# Substitutions in a nanobody modelled against a GemA/Gp16 family phage protein

The site on this GemA/Gp16 family phage protein, from a Treponema endosymbiont of Eucomonympha sp., poses a mixed chemical problem. Its helices present aliphatic side chains and glycines alongside acidic and polar groups, so a binder must cover nonpolar surface while accommodating its polar neighbours.

Target sequence: MVDSTRTRYISLIHAQKASAGIPDDVYRGILESATGQTSCSALGVPALQKIFGIFNGILESQKQQKYVFHAPERALGTMEDAVRSRAAAVLGAHAAERMAGFLKKIGRSSLDECSRNDLARVMGFLSRVERQNNGAR

Starting nanobody (VHH): EVQLQESGGGLVQAGGSLRLSCAASGSISSYFLMGWYRQAPGKQREVVAVIFRGGKTVYVDSVKGRFTISRDNAKNTVYLQMNSLKPEDTAVYYCNVVRDSPYGRGEWGKGTLVTVSS

The two are predicted to dock like this:
């Protein structure tokens, strides 16, 4: 029974490593810096829980940055690209559905159809949602 | 939480050098992991180099021997010295710091563009 808990944490940590895109050398560095060991096989359950928590924090920070990333400056010079990046950051996991709802309200079916003026209206919408998020539960 | 601001990017010829700086708005000495990531157009973000609180550094194979990560805790700044630059190094470079707390969040800078022309 104790072995199954330990085995589960090791499996979860390896899945976290893969999801975070962390190379083996960095992974081993994380283990060594946090626990003094370079392999999960040398760790007891309390140390494995610590490693699981560190990787959870890494994954959470990556989720927050998924849509903030911008391409080379020239590519980010288009207003449409700026809208897409901000929409991802502000609207979160439901960005596609919420964006589609607003676009339909202004008579568009996609960002590709938006004029510069339409994109400015989308930016206004995102600003209002961002303020509401600060006040919502 | 600290705010991070990258600087030092720009256009450089292949074989050239750049030094990136990541200035933090507060102390970085307590962060567990500090590092540089990059994302080229159409590609996924990848780790470039990391430095741990204890001073250990780790580099991905593609930059070993060419890039050096360092930090100055008194200036709350992390550096990436990039030598022998190749066109393949063209990307937006992001600074990141991470705590070793399960409730802590990492912080990201907004990025600085490095363009290496052949």
């Amino acid at each position: 029974m104790v072995d199954s808990t330990r085995t589960r944490y090791i499996s979860l940590i390896h899945a976290q490593k893969a999801s975070a895109g962390i190379p083996d050398d960095v992974y081993r560095g994380i283990l060594e810096s946090a626990t003094g060991q370079t392999s999960c096989s040398a760790l007891g359950v309390p140390a494995l829980q610590k490693i699981f928590g560190i990787f959870n924090g890494i994954l959470e920070s990556q989720k927050q940055q998924k849509y903030v990333f911008h391409a080379p400056e020239r590519a980010l010079g288009t207003m449409e690209d700026a809208v897409r990046s901000r929409a991802a950051a502000v609207l979160g996991a439901h960005a596609a559905e919420r964006m589609a709802g607003f676009l339909k309200k202004i008579g568009r079916s996609s960002l590709d159809e938006c004029s510069r003026n339409d994109l400015a209206r989308v930016m206004g919408f995102l600003s209002r949602v961002e303020r509401q998020n600060n006040g919502a539960r | 939480e600290v705010q991070l601001q990258e600087s030092g990017g720009g256009l450089v010829q292949a074989g050239g050098s750049l030094r990136l700086s990541c200035a933090a708005s507060g102390s970085i000495s307590s962060y567990f992991l500090m590092g540089w990531y990059r994302q080229a157009p159409g590609k996924q973000r990848e780790v470039v180099a990391v430095i741990f609180r204890g001073g250990k550094t780790v580099y991905v194979d593609s930059v070993k021997g060419r890039f050096t990560i360092s930090r100055d805790n008194a200036k709350n700044t992390v550096y990436l010295q990039m030598n022998s630059l190749k066109p393949e190094d063209t990307a937006v470079y992001y600074c990141n710091v991470v705590r070793d707390s399960p409730y802590g969040r990492g912080e990201w800078g907004k990025g600085t563009l490095v363009t290496v022309s052949s």

Numbering is sequential along each chain and follows no antibody scheme. All structures and outcomes are computed, not measured. Each step makes one substitution in the working design, the best so far, and only improvements are carried forward.

## Step 1. G106K

Gly106, in the binder's CDR3, grazes the target's Gly57 and Ser61. In this model, G106K appears to leave the binder far worse at binding the target. No reliable pose emerges, so new contacts cannot be assigned. Lysine may need more room than this position offers, or the loop may depend on glycine's flexibility.

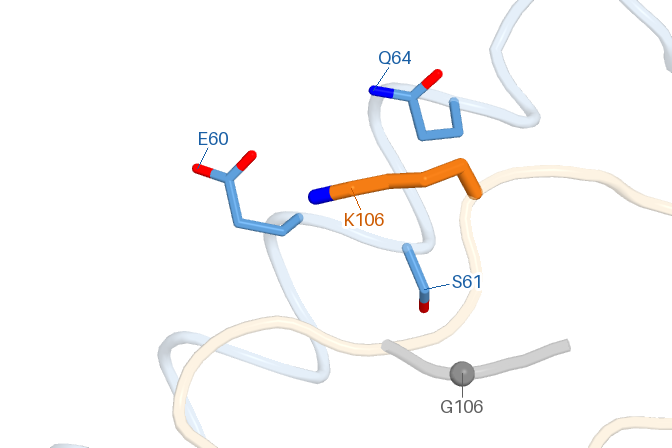
G106K near target Glu60, Ser61 and Gln64, with the old side chain in gray, the new one in orange and target residues in blue. Here and below, any dashes link polar atoms that lie close in one sampled model; a bond that most other predictions lack is treated as absent in the text.

## Step 2. G106S

The same glycine, lightly touching target Gly57 and Ser61, now becomes serine. Carrying G106S, the binder is predicted to bind worse than the working design. Ser106 packs against target Gly57 and hydrogen-bonds to its backbone, but the pose shifts. Among other changes, binder Phe32, Val50 and Val98 lose target Ile30, Val26 and Ile58, respectively. Even a small side chain seems to disturb the fit, at a cost the hydrogen bond does not repay.

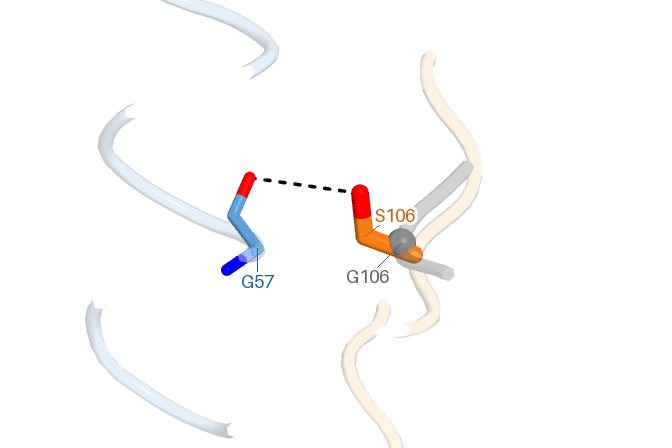
G106S beside target Gly57.

## Step 3. V50K

Val50, in the binder's CDR2, rests against target Val26. V50K yields a binder that is expected to grip the target far less firmly than the working design. The model finds no dependable arrangement for the complex. The likely cause is loss of a snug nonpolar pairing, for which a long, charged side chain is a poor replacement.

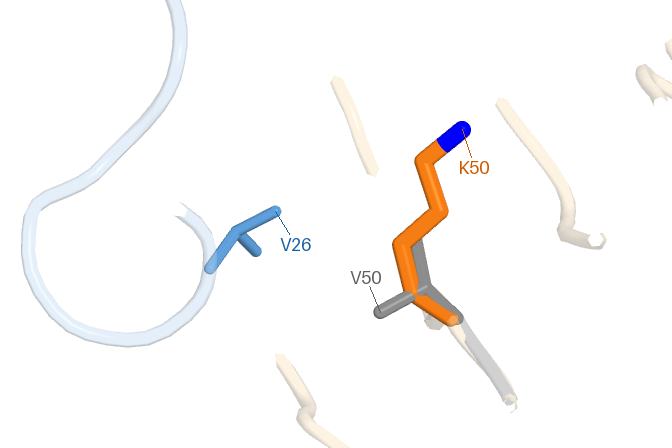
V50K beside target Val26.

## Step 4. F32D

Phe32, in the binder's CDR1, covers target Ile30, Ser33, Ala34 and Ile54. For the complex, F32D is a predicted affinity-reducing change. Asp32 holds no consistent contact with the target, and the binder adopts a different pose. A short carboxylate, which is costly to strip of water, probably cannot replace an aromatic ring on this mostly nonpolar patch.

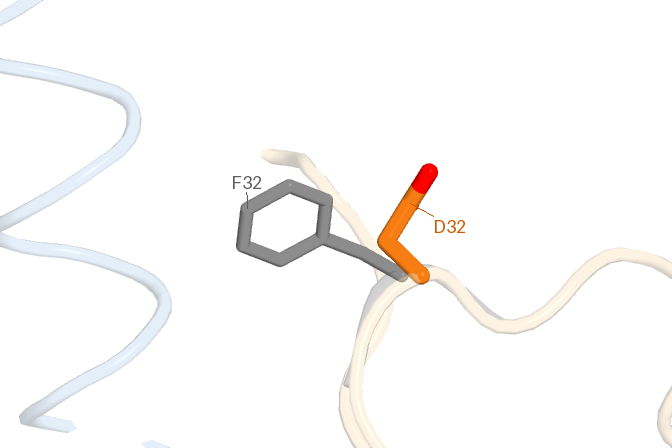
F32D, with no target residue close enough to be drawn.

## Step 5. R105S

Arg105, in the binder's CDR3, only brushes target Glu60 and Gln64. With R105S installed, the nanobody is predicted to be a superior binder, and this variant becomes the working design. Ser105 lightly touches target Gly57. As the pose shifts, binder Trp108 gains packing against target Gln62, while binder Pro102 leaves target Gly53. Removing a long cationic side chain that contributed little contact may let the loop settle more comfortably.

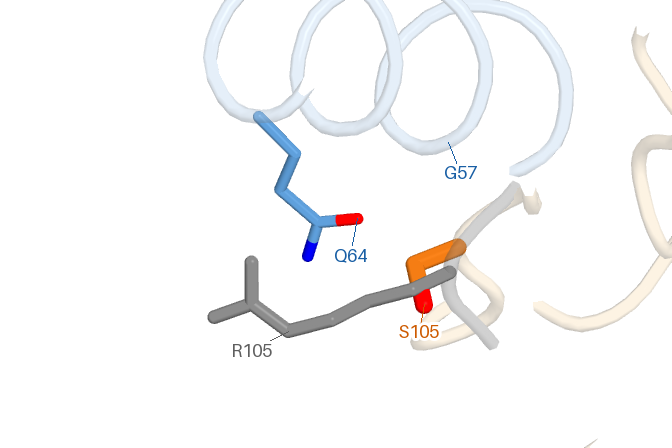
R105S near target Gly57 and Gln64.

## Step 6. G104D

Gly104, in the binder's CDR3, makes slight contact with target Gly57. G104D appears to leave the modelled binder much worse at binding. Asp104 merely skims target Gly53 and Gly57. The shifted pose adds contacts elsewhere but separates binder Val98 from target Ile58 and binder Asp100 from target Ile54. Those target glycines offer no side chain to pair with a carboxylate, and the loop may also need a glycine of its own here.

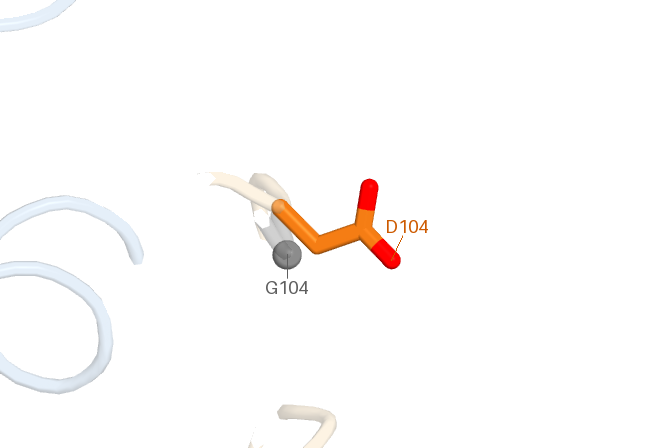
G104D, with no target residue within drawing range.

## Step 7. G106R

In the working design, binder Gly106 just reaches target Gly57, Ser61 and Gln64. Carrying G106R, the binder is computed to bind far worse. No trustworthy pose is obtained. Serine, lysine and arginine all score as losses here, the long ones most severely, which suggests tight space or a backbone shape that favors glycine.

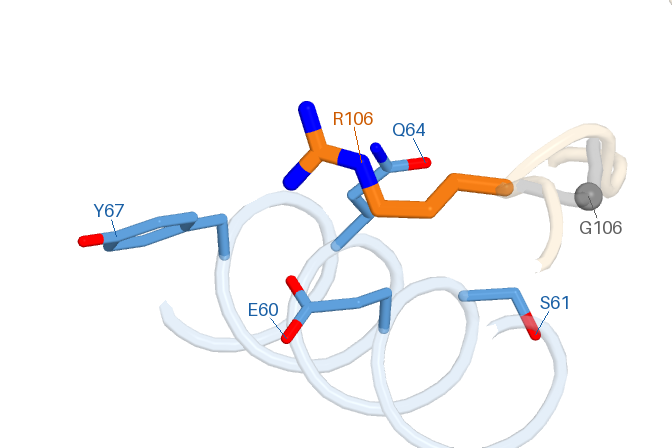
G106R near target Glu60, Ser61, Gln64 and Tyr67.

## Step 8. V50S

Binder Val50, which packs against target Val26, is this time replaced by serine. V50S yields a binder with a much weaker predicted grip than the working design. The model cannot place this variant with confidence. Because a small polar residue fares as poorly as lysine, loss of valine's nonpolar bulk is a likelier explanation than crowding or charge alone.

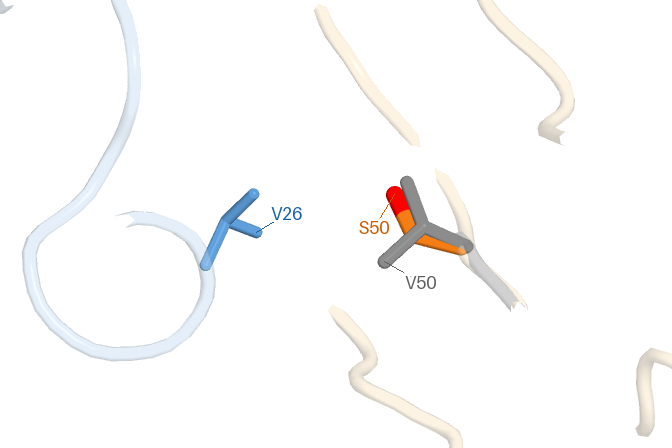
V50S beside target Val26.

## Step 9. S105K

Binder Ser105 has only a glancing contact with target Gly57. In the modelled complex, S105K is an affinity-reducing change. Lys105 finds no lasting partner on the target. The pose moves, bringing binder Leu33 onto target Ile30 and taking binder Arg45 off target Gln62. Together with the earlier gain on removing arginine, this suggests that long, positive side chains suit the position poorly.

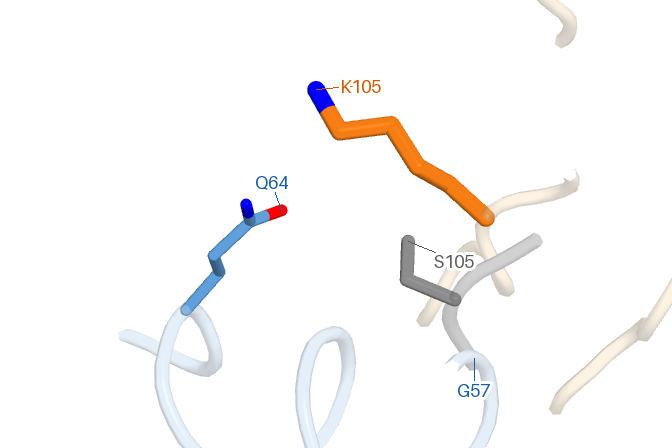
S105K near target Gly57 and Gln64.

## Step 10. S105T

Binder Ser105, at the edge of target Gly57, next becomes threonine, which adds one methyl group. With S105T installed, the nanobody is expected to be a roughly equivalent binder, so serine stays. Thr105 makes no persistent target contact, although in the shifted pose binder Tyr94 meets target Val68 and binder Pro102 regains target Gly53. Either small, neutral residue seems acceptable.

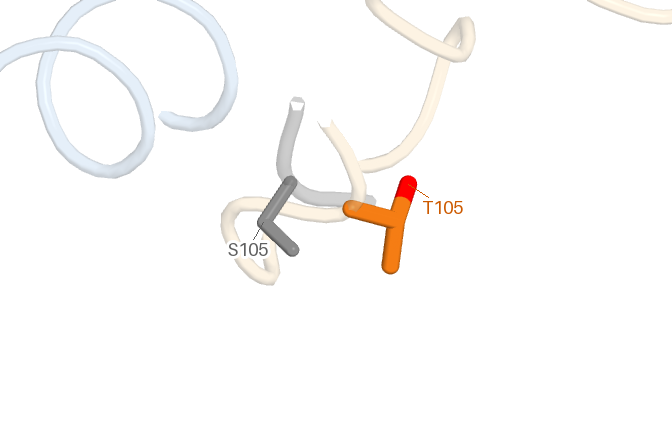
S105T, with no target residue near enough to appear.

## Step 11. N96F

Asn96, at the base of the binder's CDR3, scarcely touches target Ser61. In this model, N96F appears to leave the binder no better or worse at binding, and it is not retained. Phe96 packs against target Ile58 and Ser61. However, amid other rearrangements, binder Phe32 gives up target Ile30, Ser33 and Ala34 and meets target Lys50. The new packing plausibly just offsets what is lost.

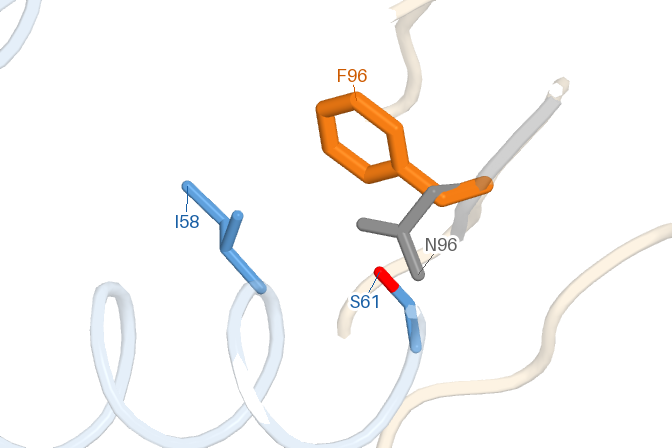
N96F beside target Ile58 and Ser61.

## Step 12. F52Y

Phe52, in the binder's CDR2, lies across target Gly29, Ile30 and Ser33. Carrying F52Y, the binder is predicted to bind far worse than the working design. Tyr52 keeps those contacts and adds hydrogen bonds to the backbone of target Gly29 and Ile30. The pose shifts, however: despite some new packing, binder Phe32 loses target Ile30, and binder Trp108 loses both its hydrogen bond to the target Ser61 backbone and its contact with target Gln65. Accommodating the hydroxyl may pull the wider interface out of register.

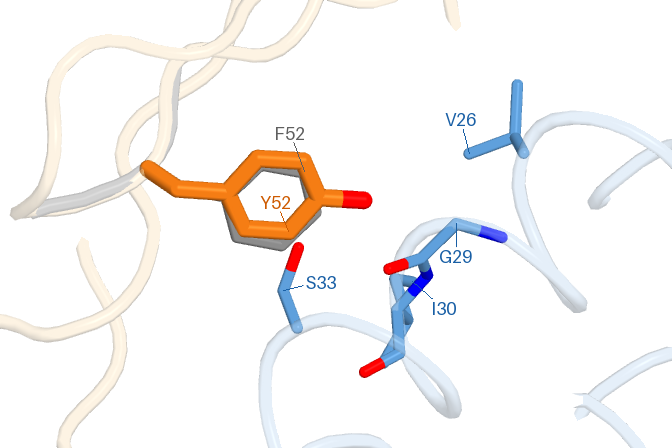
F52Y among target Val26, Gly29, Ile30 and Ser33.

## Step 13. Y59E

Tyr59, in the binder's CDR2, makes marginal contact with target Asp25. Y59E yields a binder that is predicted to grip the target more firmly, and it becomes the working design. Glu59 is equally marginal to Asp25, and two nearby acids would ordinarily repel, so the local contacts do not explain the gain. The benefit may come from the shifted pose, in which binder Leu33 packs against target Ile58, binder Asn96 hydrogen-bonds to target Ser61, and binder Pro102 returns to target Gly53.

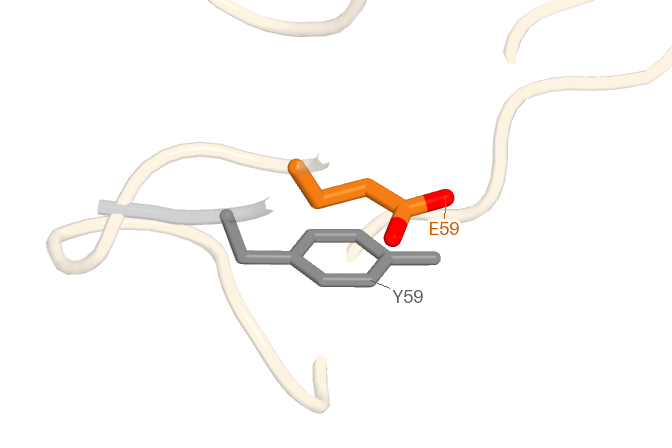
Y59E, with no target residue close enough to be shown.

## Step 14. D100I

Asp100, in the binder's CDR3, sits against target Ile54. For the complex, D100I is computed to be an affinity-reducing change. Ile100 still packs there, but the pose shifts, and binder Pro102 loses target Gly53 while binder Ser105 loses a hydrogen bond to target Gln64. Although isoleucine looks the better chemical match, aspartate may help hold the loop in shape.

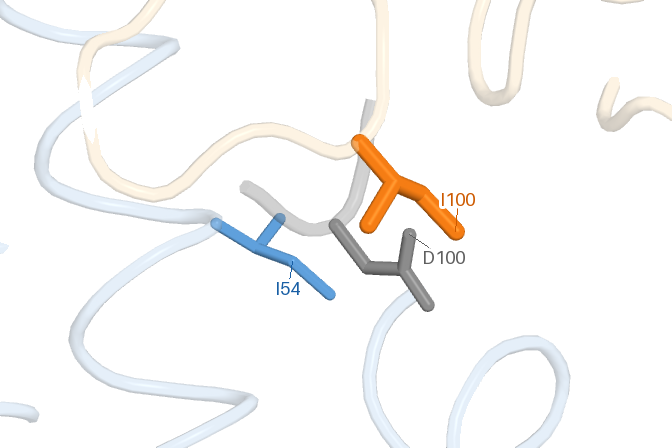
D100I beside target Ile54.

## Step 15. L33D

Leu33, in the binder's CDR1, packs against target Ile58. With L33D installed, the nanobody is predicted to be a greatly inferior binder. No well-defined pose results. The substitution probably replaces a favorable aliphatic contact with a charge that is difficult to bury.

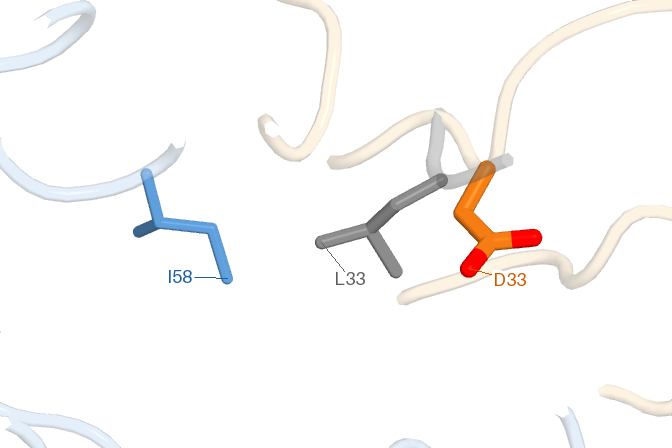
L33D beside target Ile58.

## Step 16. S101L

Ser101, in the binder's CDR3, brushes target Gly53 and Gly57. In this model, S101L appears to leave binding about unchanged, and it is not retained. Leu101 touches the same glycines just as lightly. In the shifted pose, binder Ser105 trades its hydrogen bond to target Gln64 for one to the target Gly57 backbone, and binder Leu33 leaves target Ile58. The larger side chain apparently finds little extra surface to cover.

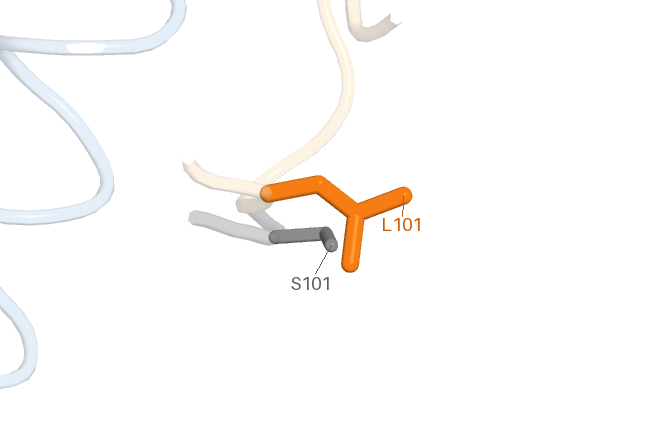
S101L, with no target residue in drawing range.

## The final design

The best design overall carries R105S and Y59E. It is predicted to bind far better than the starting nanobody, and its interface is modelled with confidence.

Final sequence: EVQLQESGGGLVQAGGSLRLSCAASGSISSYFLMGWYRQAPGKQREVVAVIFRGGKTVEVDSVKGRFTISRDNAKNTVYLQMNSLKPEDTAVYYCNVVRDSPYGSGEWGKGTLVTVSS

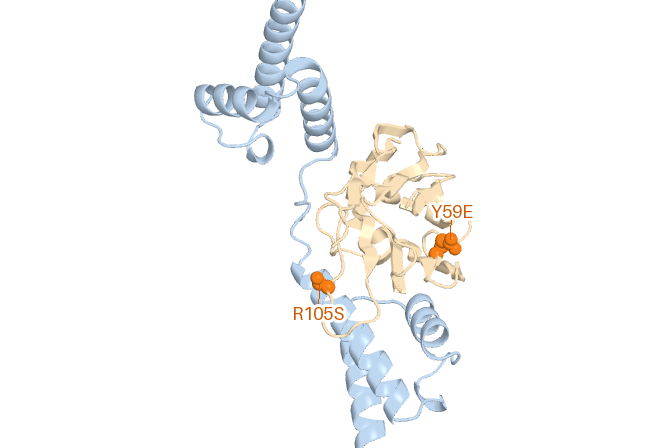
The whole final complex, with the target in pale blue, the binder in pale orange and the side chains that differ from the start as orange spheres.

## What this target wants from a binder

The predictions favor nonpolar side chains over the target's helices: binder Phe32 on target Ile30, Ala34 and Ile54, binder Leu33 on target Ile58, binder Val50 on target Val26, and binder Phe52 across target Gly29, Ile30 and Ser33. Every polar or charged replacement tried at these positions lowers predicted binding, even the addition of one hydroxyl.

Other contacts in the final model were not tested by substitution. Binder Lys56 and Lys64 form salt bridges with target Glu32 and Asp25, respectively. Binder Val98 packs against target Ile58, binder Trp108 hydrogen-bonds to target Ser61, and framework residues cover target Tyr67 and Phe69.

In the binder's CDR3, the predictions favor glycine at 104 and 106, aspartate over isoleucine at 100, and a small neutral residue rather than a long cation at 105. Extra nonpolar bulk at 96 or 101 brings no computed gain. In CDR2, glutamate is preferred to tyrosine at 59, apparently for indirect reasons. Above all, the models disfavor putting charge on the nonpolar patch or gaining a local hydrogen bond at the expense of the surrounding packing.